The target is a DUF3299 domain-containing protein from Caulobacter.

Target sequence: MILRRRLLTGAVALAALAPLSRARAHPGGDEQDISRDPMWAVLAATTLSQSPPDYAYQAQYPTEVRRLDGREIEISGFITPLSMERHARQFLLTRYAIDCCPENQPNELVEVLAEQPVLQQKSEQVRLRGRFQVQDNGQVGLLFRLAGAALV

Starting nanobody, numbered sequentially like the target: QVQLQESGGGLVQAGGSLKLSCTASGLYLKFYTVGWFRQIARKKREFVASISINGGRTNYLDSVKGRFIISRDDAKNTLYLQMNSLKPEDTAVYYCAAAPAYPPLSKEELYRYWGQGTQVTVSS

Here is the predicted structure of the unmutated complex.
Amino acid sequence: MILRRRLLTGAVALAALAPLSRARAHPGGDEQDISRDPMWAVLAATTLSQSPPDYAYQAQYPTEVRRLDGREIEISGFITPLSMERHARQFLLTRYAIDCCPENQPNELVEVLAEQPVLQQKSEQVRLRGRFQVQDNGQVGLLFRLAGAALV
Amino acid sequence: QVQLQESGGGLVQAGGSLKLSCTASGLYLKFYTVGWFRQIARKKREFVASISINGGRTNYLDSVKGRFIISRDDAKNTLYLQMNSLKPEDTAVYYCAAAPAYPPLSKEELYRYWGQGTQVTVSS
């Protein structure tokens, strides 16, 4: 029985791969650039298709998403301002930061209607509580709304 | 408050070119799908062109495809329409519009904000 000392595992020394961990600073995929809130996986299960001539979205909302309609939920994400107001009641909450790749898809953003104006800062996640709504205007890519929303 | 203001309209001879601009104030245009519509005299306003958020997709009225080029400069908060090979039937009031949506929308009822319009007249 020849026990080959394969510890010439130079291939393992090529665990230079380990350096990969150093690449965390790149813009995409950083924990600071993505919300890890499990609600996003639920919402992102919404299926989207587009068809000519206007390429409007046709959305298919999963049962799990439809069951949230009208219920109070909490969700964390990044603010994407819709206006130049420093504090606004209407804005988007997004899965990825606005300066991040990948681009947020329609099922990765929620239109927020807040009870009180919210500081439109773009650098840190916020956690919001509000009444979740599936929107009948999915054709425009605004699939979800959080009404009466407030910071938690 | 939010305002869209068109400019660059005017009189041009058939075969000529014009470039329309639409400057936004009160909103960040980069978060909007934007488009151009036109109203030919005594007709309903019709879709001309639209461009998605980030400029990734465009949509055009068939009769202007290949002649008109929509573009956006989000750093300047401005939308453009380059109109080439103009025909007398392109004579209309041109409006810019914005919607907080991803796809390049062609239906006017889906747009939330509108400009006042700029006249384009193409003489033969």

All structures here are computed, and every statement about binding reflects a prediction rather than a measurement.

## Variant 1

With Tyr32→His in CDR1 and Arg57→Tyr in CDR2, predicted affinity rises over the starting nanobody. His32 still packs against target Leu82 but lacks the tyrosine's hydrogen bond to its backbone. Position 57 gives up a hydrogen bond to target Gln50 and only grazes the target's own Tyr57. The contacts do not explain the gain, but both bonds appear dispensable. This variant becomes the baseline.

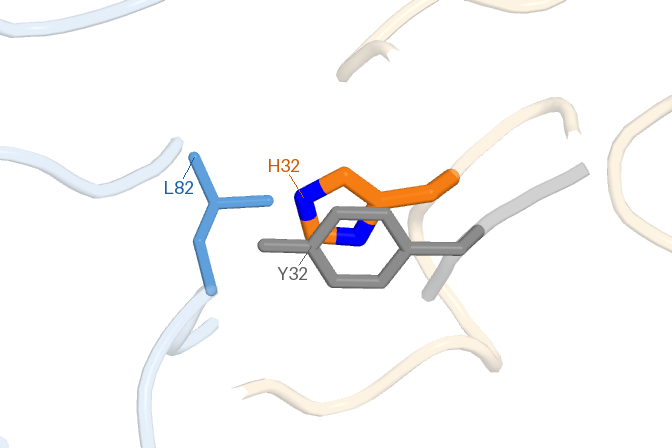
Tyr32→His beside target Leu82, with the old side chain gray, the new one orange and target residues blue. The close-ups each come from a single predicted structure, whose polar contacts are dashed; the text goes by what most predictions agree on, which may be fewer bonds.

## Variant 2

Tyr28→Pro in CDR1 and Pro104→Phe in CDR3 make predicted binding far weaker, with no reliable pose. In the baseline, Tyr28 lies against target Pro81, Ser83 and Met84 and forms a backbone hydrogen bond with Leu82. Proline lacks both the aromatic ring and a backbone NH, which may disrupt this pairing, though the CDR3 substitution could also contribute.

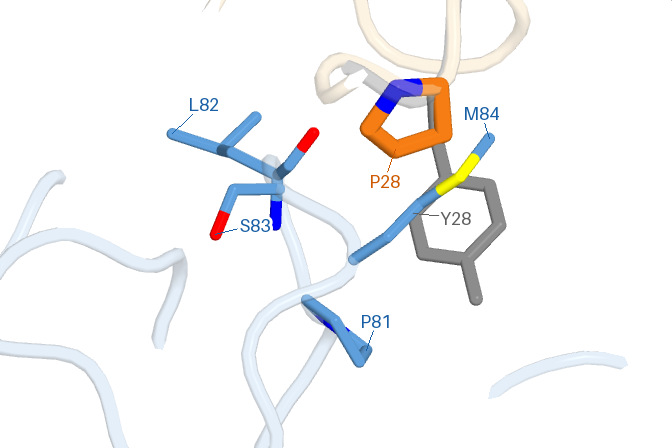
Tyr28→Pro overlaid on the baseline pose, near target Pro81, Leu82, Ser83 and Met84.

## Variant 3

The CDR3 pair Pro104→Trp and Leu105→Gln scores below the baseline. Trp104 packs on target Tyr55 but loses proline's backbone hydrogen bond to Gln139. Gln105 trades leucine's contacts with target Gln139 and Gly141 for packing and a hydrogen bond at Val140. The new contacts apparently do not repay the lost ones.

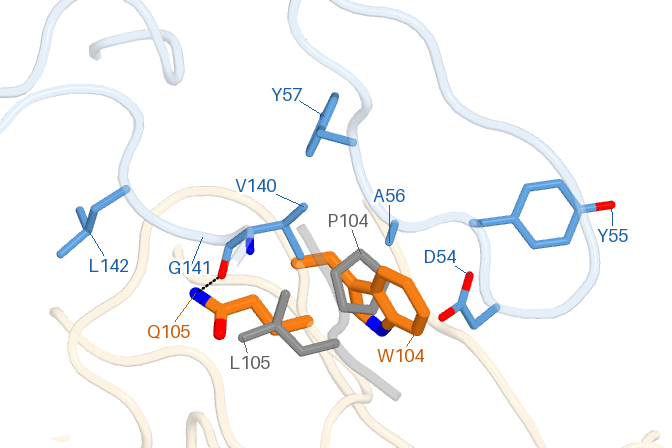
Leu105→Gln and Pro104→Trp near target Tyr55, Val140 and Gly141.

## Variant 4

Predicted affinity falls sharply with Tyr102→Arg and Ser106→Gly in CDR3, and no dependable pose emerges. Baseline Tyr102 rests on target Pro106, while the Ser106 backbone bonds to target Gln139. A charge may be unwelcome on this nonpolar patch, or glycine may loosen the loop.

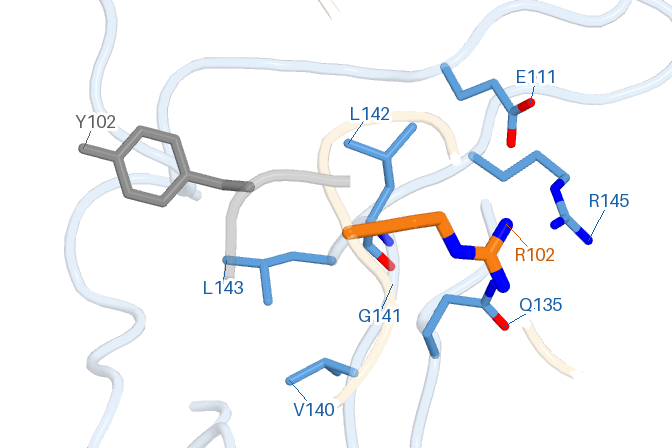
Tyr102→Arg overlaid on the baseline pose, near target Glu111, Val140, Leu142 and Arg145.

## Variant 5

A nanobody carrying Pro100→Ile, Pro104→Ala and Leu105→Ala in CDR3 is expected to be a weaker binder. Ile100 preserves the packing on target Leu82 and Leu142, but the alanines lose their predecessors' contacts with Gln139. Reduced contact area and the removal of two stiffening prolines are both plausible causes.

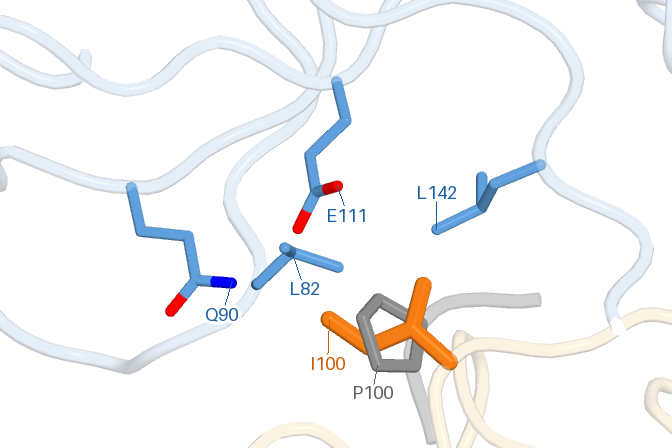
Pro100→Ile near target Leu82, Gln90, Glu111 and Leu142.

## Variant 6

Ala101→Arg and Pro103→Trp in CDR3 lower predicted affinity. Arg101 adds a salt bridge to target Glu111 and a hydrogen bond to the Val140 backbone, but sits near the like-charged Arg145. Trp103 extends proline's contact with target Tyr57 to Leu48, Pro106 and Gly141. Repulsion, or the packing lost at nanobody positions 100 and 105, may outweigh these additions.

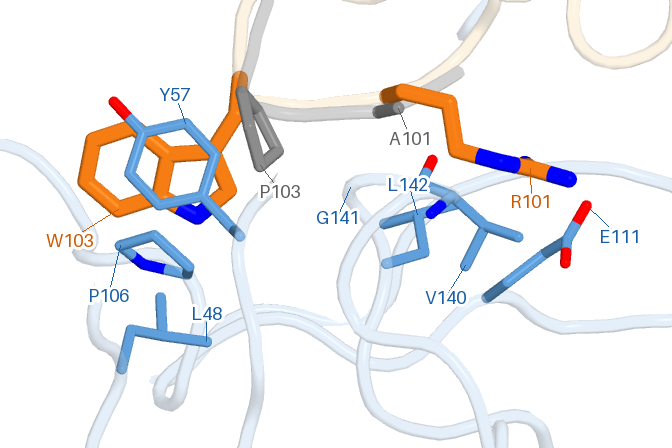
Pro103→Trp and Ala101→Arg near target Leu48, Tyr57, Pro106 and Glu111.

## Variant 7

With Tyr28→Asn in CDR1 and Ser106→Asn in CDR3, the design scores far below the baseline and has no trustworthy pose. Asparagine retains a backbone NH but cannot cover target Pro81, Ser83 and Met84 as a ring does. Together with variant 2, this suggests that the Tyr28 side chain matters, although neither variant isolates it.

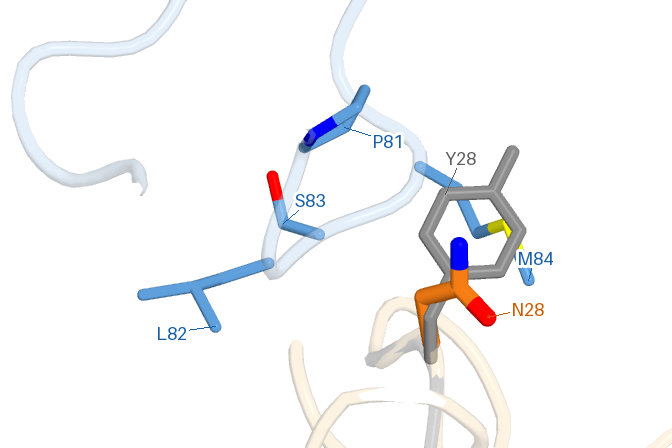
Tyr28→Asn near target Pro81, Leu82, Ser83 and Met84.

## Variant 8

Predicted binding is much weaker after Asn54→Asp in CDR2 with Leu105→Lys and Tyr113→Trp in CDR3, and the pose is uncertain. Nanobody Asn54 normally hydrogen-bonds to target Glu103, which an aspartate would probably repel. Lysine also puts a charge where leucine packs on target Gln139 and Gly141. Tyr113 has little contact to lose.

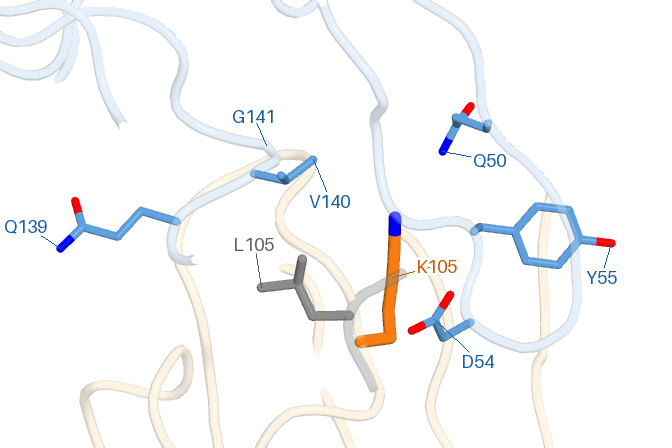
Leu105→Lys near target Asp54, Gln139, Val140 and Gly141.

## Variant 9

Leu27→Trp in CDR1 and Tyr113→Met in CDR3 leave predicted affinity about level. Trp27 packs on target Leu82 and Ser83, which leucine only brushes, while Met113 loses a faint contact with Gln90. Both positions seem peripheral, and the baseline is retained.

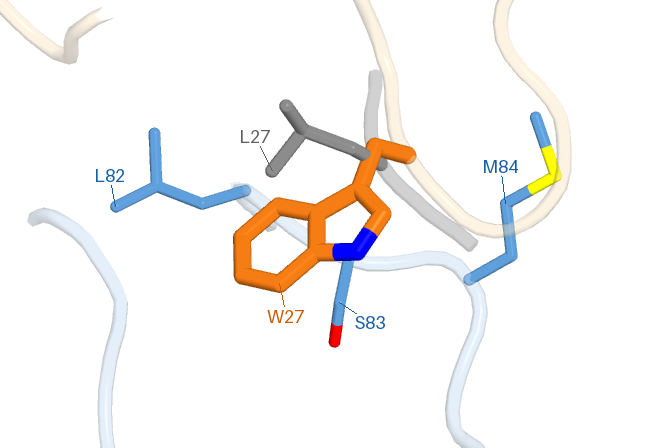
Leu27→Trp beside target Leu82, Ser83 and Met84.

## Variant 10

Combining Leu27→Ile in CDR1 with Leu105→Phe in CDR3 gives weaker predicted binding. Ile27 makes the same marginal contacts as leucine. Phe105 loses the packing on target Gly141 and only skims Gln139, and neighbouring CDR3 contacts rearrange. A poor fit of the ring is the likelier cause.

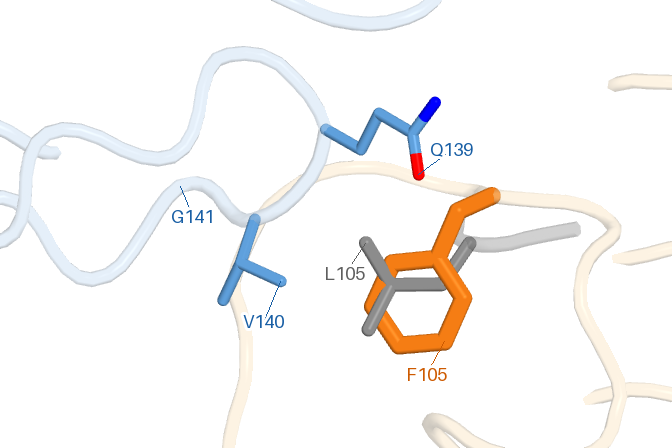
Leu105→Phe near target Gln139, Val140 and Gly141.

## Variant 11

Combining Gly56→Arg in CDR2 with Pro103→Tyr in CDR3 gives stronger predicted binding. Position 56 has no stable contact before or after. Tyr103 keeps proline's contact with target Tyr57 and also reaches Leu48 and Pro106, so broader nonpolar packing may explain the gain. Tryptophan's similar contacts in variant 6 may have been offset by its bulk or by Arg101. Both substitutions enter the baseline.

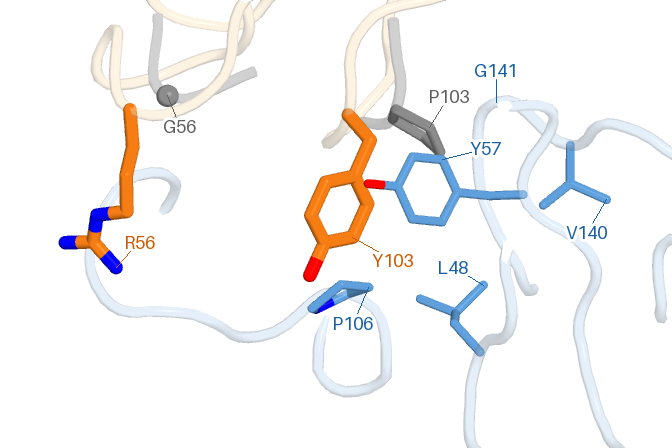
Pro103→Tyr and Gly56→Arg, shown with target Leu48, Tyr57 and Pro106.

## Variant 12

Predicted affinity rises with the CDR3 substitutions Pro100→Arg, Tyr102→Leu and Tyr103→Pro, the last restoring the original residue. The pose shifts. Arg100 exchanges packing on target Leu82 for a hydrogen bond to Gln90 and a salt bridge to Glu111, which nanobody Arg112 relinquishes. Leu102 keeps the contact with target Pro106, adds Leu109, Gly141 and Leu142, and pairs with the Val140 backbone. Pro103 leaves target Leu48 and Pro106 to lie against Tyr55, Ala56, Tyr57 and Val140.

Elsewhere, nanobody Lys30 gains a salt bridge to target Asp99, and nanobody Tyr57 packs on target Tyr55. The gain probably reflects this collective refitting, and all three substitutions are carried forward.

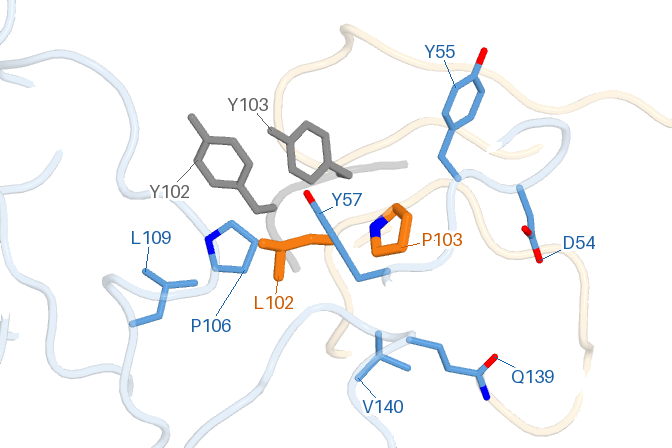
Tyr103→Pro and Tyr102→Leu among target Tyr55, Tyr57, Pro106, Leu109 and Val140.

## Variant 13

Leu27→Pro in CDR1, Arg56→Tyr in CDR2 and Leu110→Phe in CDR3 cause a steep fall in predicted affinity, leaving no credible pose. None of the replaced residues has more than a glancing contact, so lost contacts do not explain it. Proline might distort the backbone between nanobody Gly26 and Tyr28, both of which hydrogen-bond to the target.

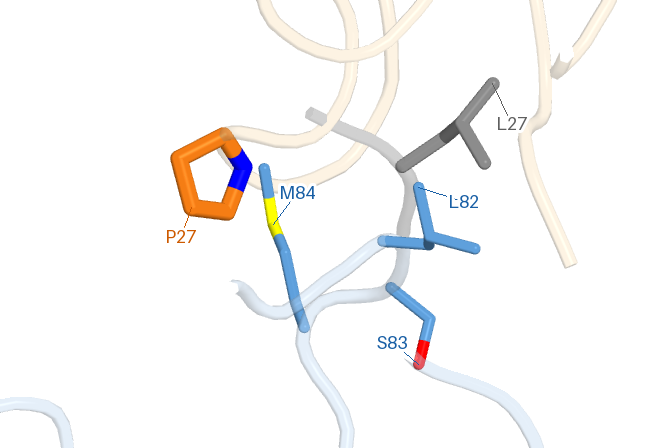
Leu27→Pro overlaid on the baseline pose, near target Leu82, Ser83 and Met84.

## Variant 14

Tyr57→Ser in CDR2, with Arg100→Tyr and Pro103→Gly in CDR3, is expected to yield a far weaker binder, and its placement is unresolved. The substitutions remove a ring that packs on target Tyr55, the charge paired with Glu111, and a proline that contacts four target residues. Any of these losses could contribute.

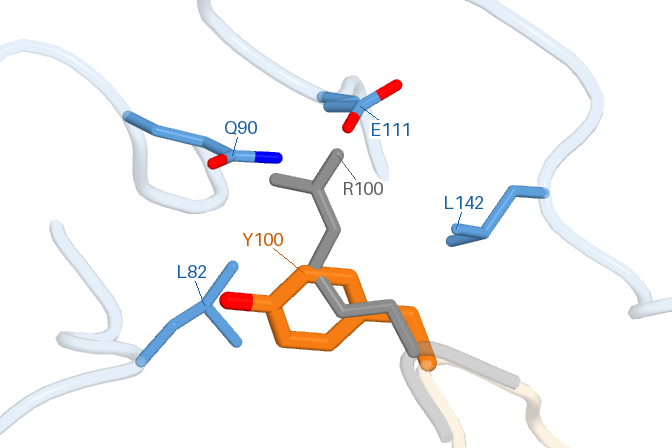
Arg100→Tyr near target Leu82, Gln90, Glu111 and Leu142.

## Variant 15

The CDR2 pair Tyr57→Ser and Asn59→Tyr scores far below the baseline. Ser57 loses contact with target Tyr55. Tyr59, replacing a marginally engaged asparagine, packs on that residue and hydrogen-bonds to target Gln50. However, CDR1 loses its backbone bonds to target Leu82 and Met84, suggesting that moving the ring seats the whole nanobody less well.

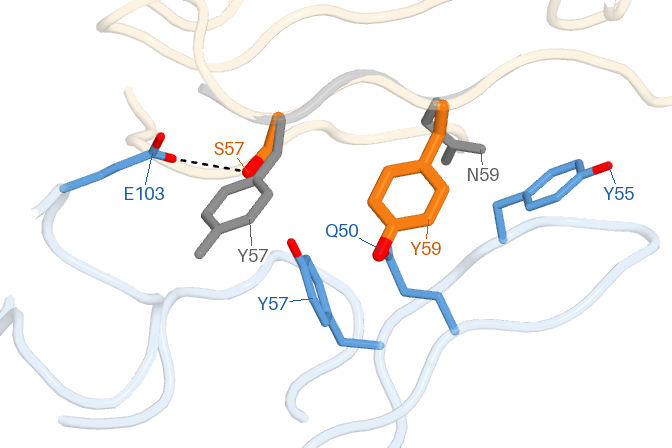
Asn59→Tyr and Tyr57→Ser near target Gln50 and Tyr55, with the baseline nanobody overlaid on the new pose.

## Variant 16

Predicted binding is essentially unchanged by Lys30→Arg in CDR1 and Leu105→Thr in CDR3. Arg30 maintains the salt bridge to target Asp99 and adds packing on Ile98. Thr105 hydrogen-bonds to target Gln139, which leucine only grazes in this pose, while nanobody Pro103 loses contact with target Val140. The exchanges appear to balance, and the baseline stays.

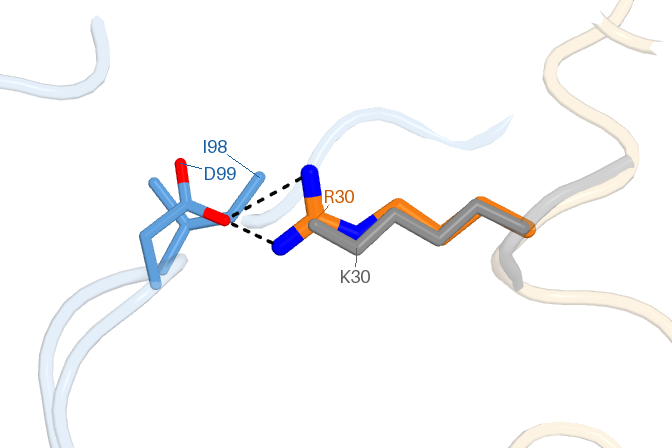
Lys30→Arg beside target Ile98 and Asp99.

## Variant 17

With Ala101→Leu and Leu105→Ile in CDR3, predicted affinity falls steeply and no pose is well supported. Ala101 sits against target Val140, where a larger side chain may not fit. Position 105 has little contact and tolerates the similarly branched threonine, which points tentatively to position 101.

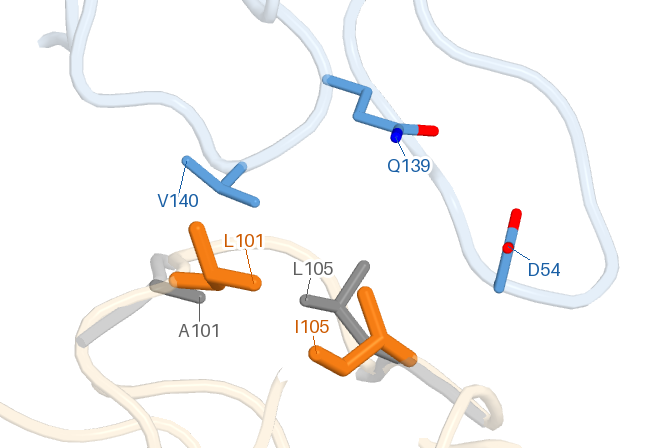
Ala101→Leu and Leu105→Ile overlaid on the baseline pose, near target Asp54, Gln139 and Val140.

## Variant 18

Arg56→Gly and Tyr57→Ser in CDR2, with Arg100→Tyr in CDR3, give much weaker predicted binding. Neither new CDR2 residue holds a contact. Tyr100 packs on target Leu82, Leu92 and Leu142 but forfeits the bonds to Gln90 and Glu111. Both CDR1 backbone bonds disappear, as in variant 15, which shares Tyr57→Ser. Nanobody Tyr57 may therefore help set the overall orientation.

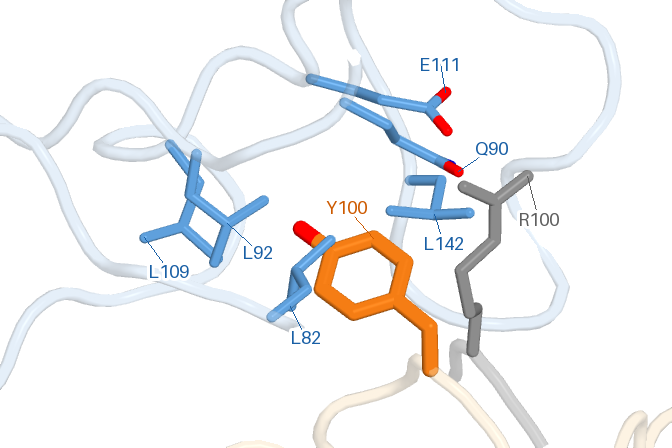
Arg100→Tyr among target Leu82, Gln90, Leu92, Glu111 and Leu142.

## What the predictions favor

Variant 12 is the best design overall, with a confidently modelled interface and far stronger predicted binding than the start. It carries Tyr32→His, Gly56→Arg, Arg57→Tyr, Pro100→Arg and Tyr102→Leu.

Final sequence: QVQLQESGGGLVQAGGSLKLSCTASGLYLKFHTVGWFRQIARKKREFVASISINGRYTNYLDSVKGRFIISRDDAKNTLYLQMNSLKPEDTAVYYCAAARALPPLSKEELYRYWGQGTQVTVSS

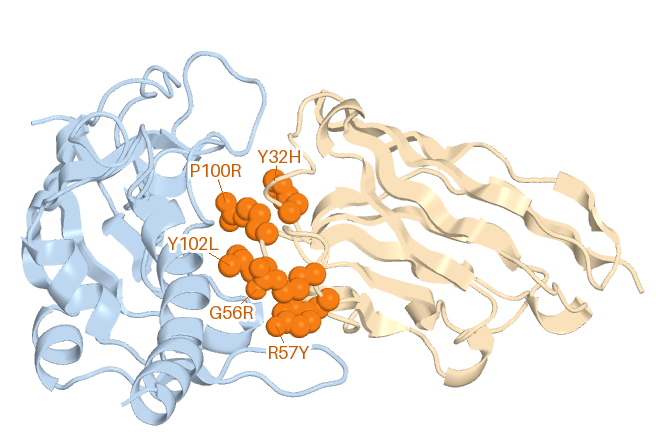
The final complex, with the target pale blue, the nanobody pale orange and side chains that differ from the start as orange spheres.

The predictions favor a CDR1 whose Gly26 and Tyr28 pair with the backbone of target Met84 and Leu82. Rings at nanobody positions 28, 31 and 32 cover target Thr80 to Met84 and Ile98, and lysine or arginine at 30 meets target Asp99. In CDR2, they favor a neutral hydrogen-bonding residue at 54 facing target Glu103 and an aromatic at 57 against target Tyr55.

In CDR3, the preferred arrangement has arginine at 100 for target Gln90 and Glu111, a small residue at 101 against Val140, and leucine at 102 on the nonpolar patch of Pro106, Leu109 and Leu142. Prolines at 103 and 104 lie along target Asp54 to Tyr57.

Because no substitution is tested alone, the cautions are inferences. The predictions disfavor proline at nanobody position 27, loss of the rings at 28 or 57, an acid at 54, bulk at 101 and a positive charge at 102. Added contacts do not appear to help when they come at the expense of CDR1's backbone pairing.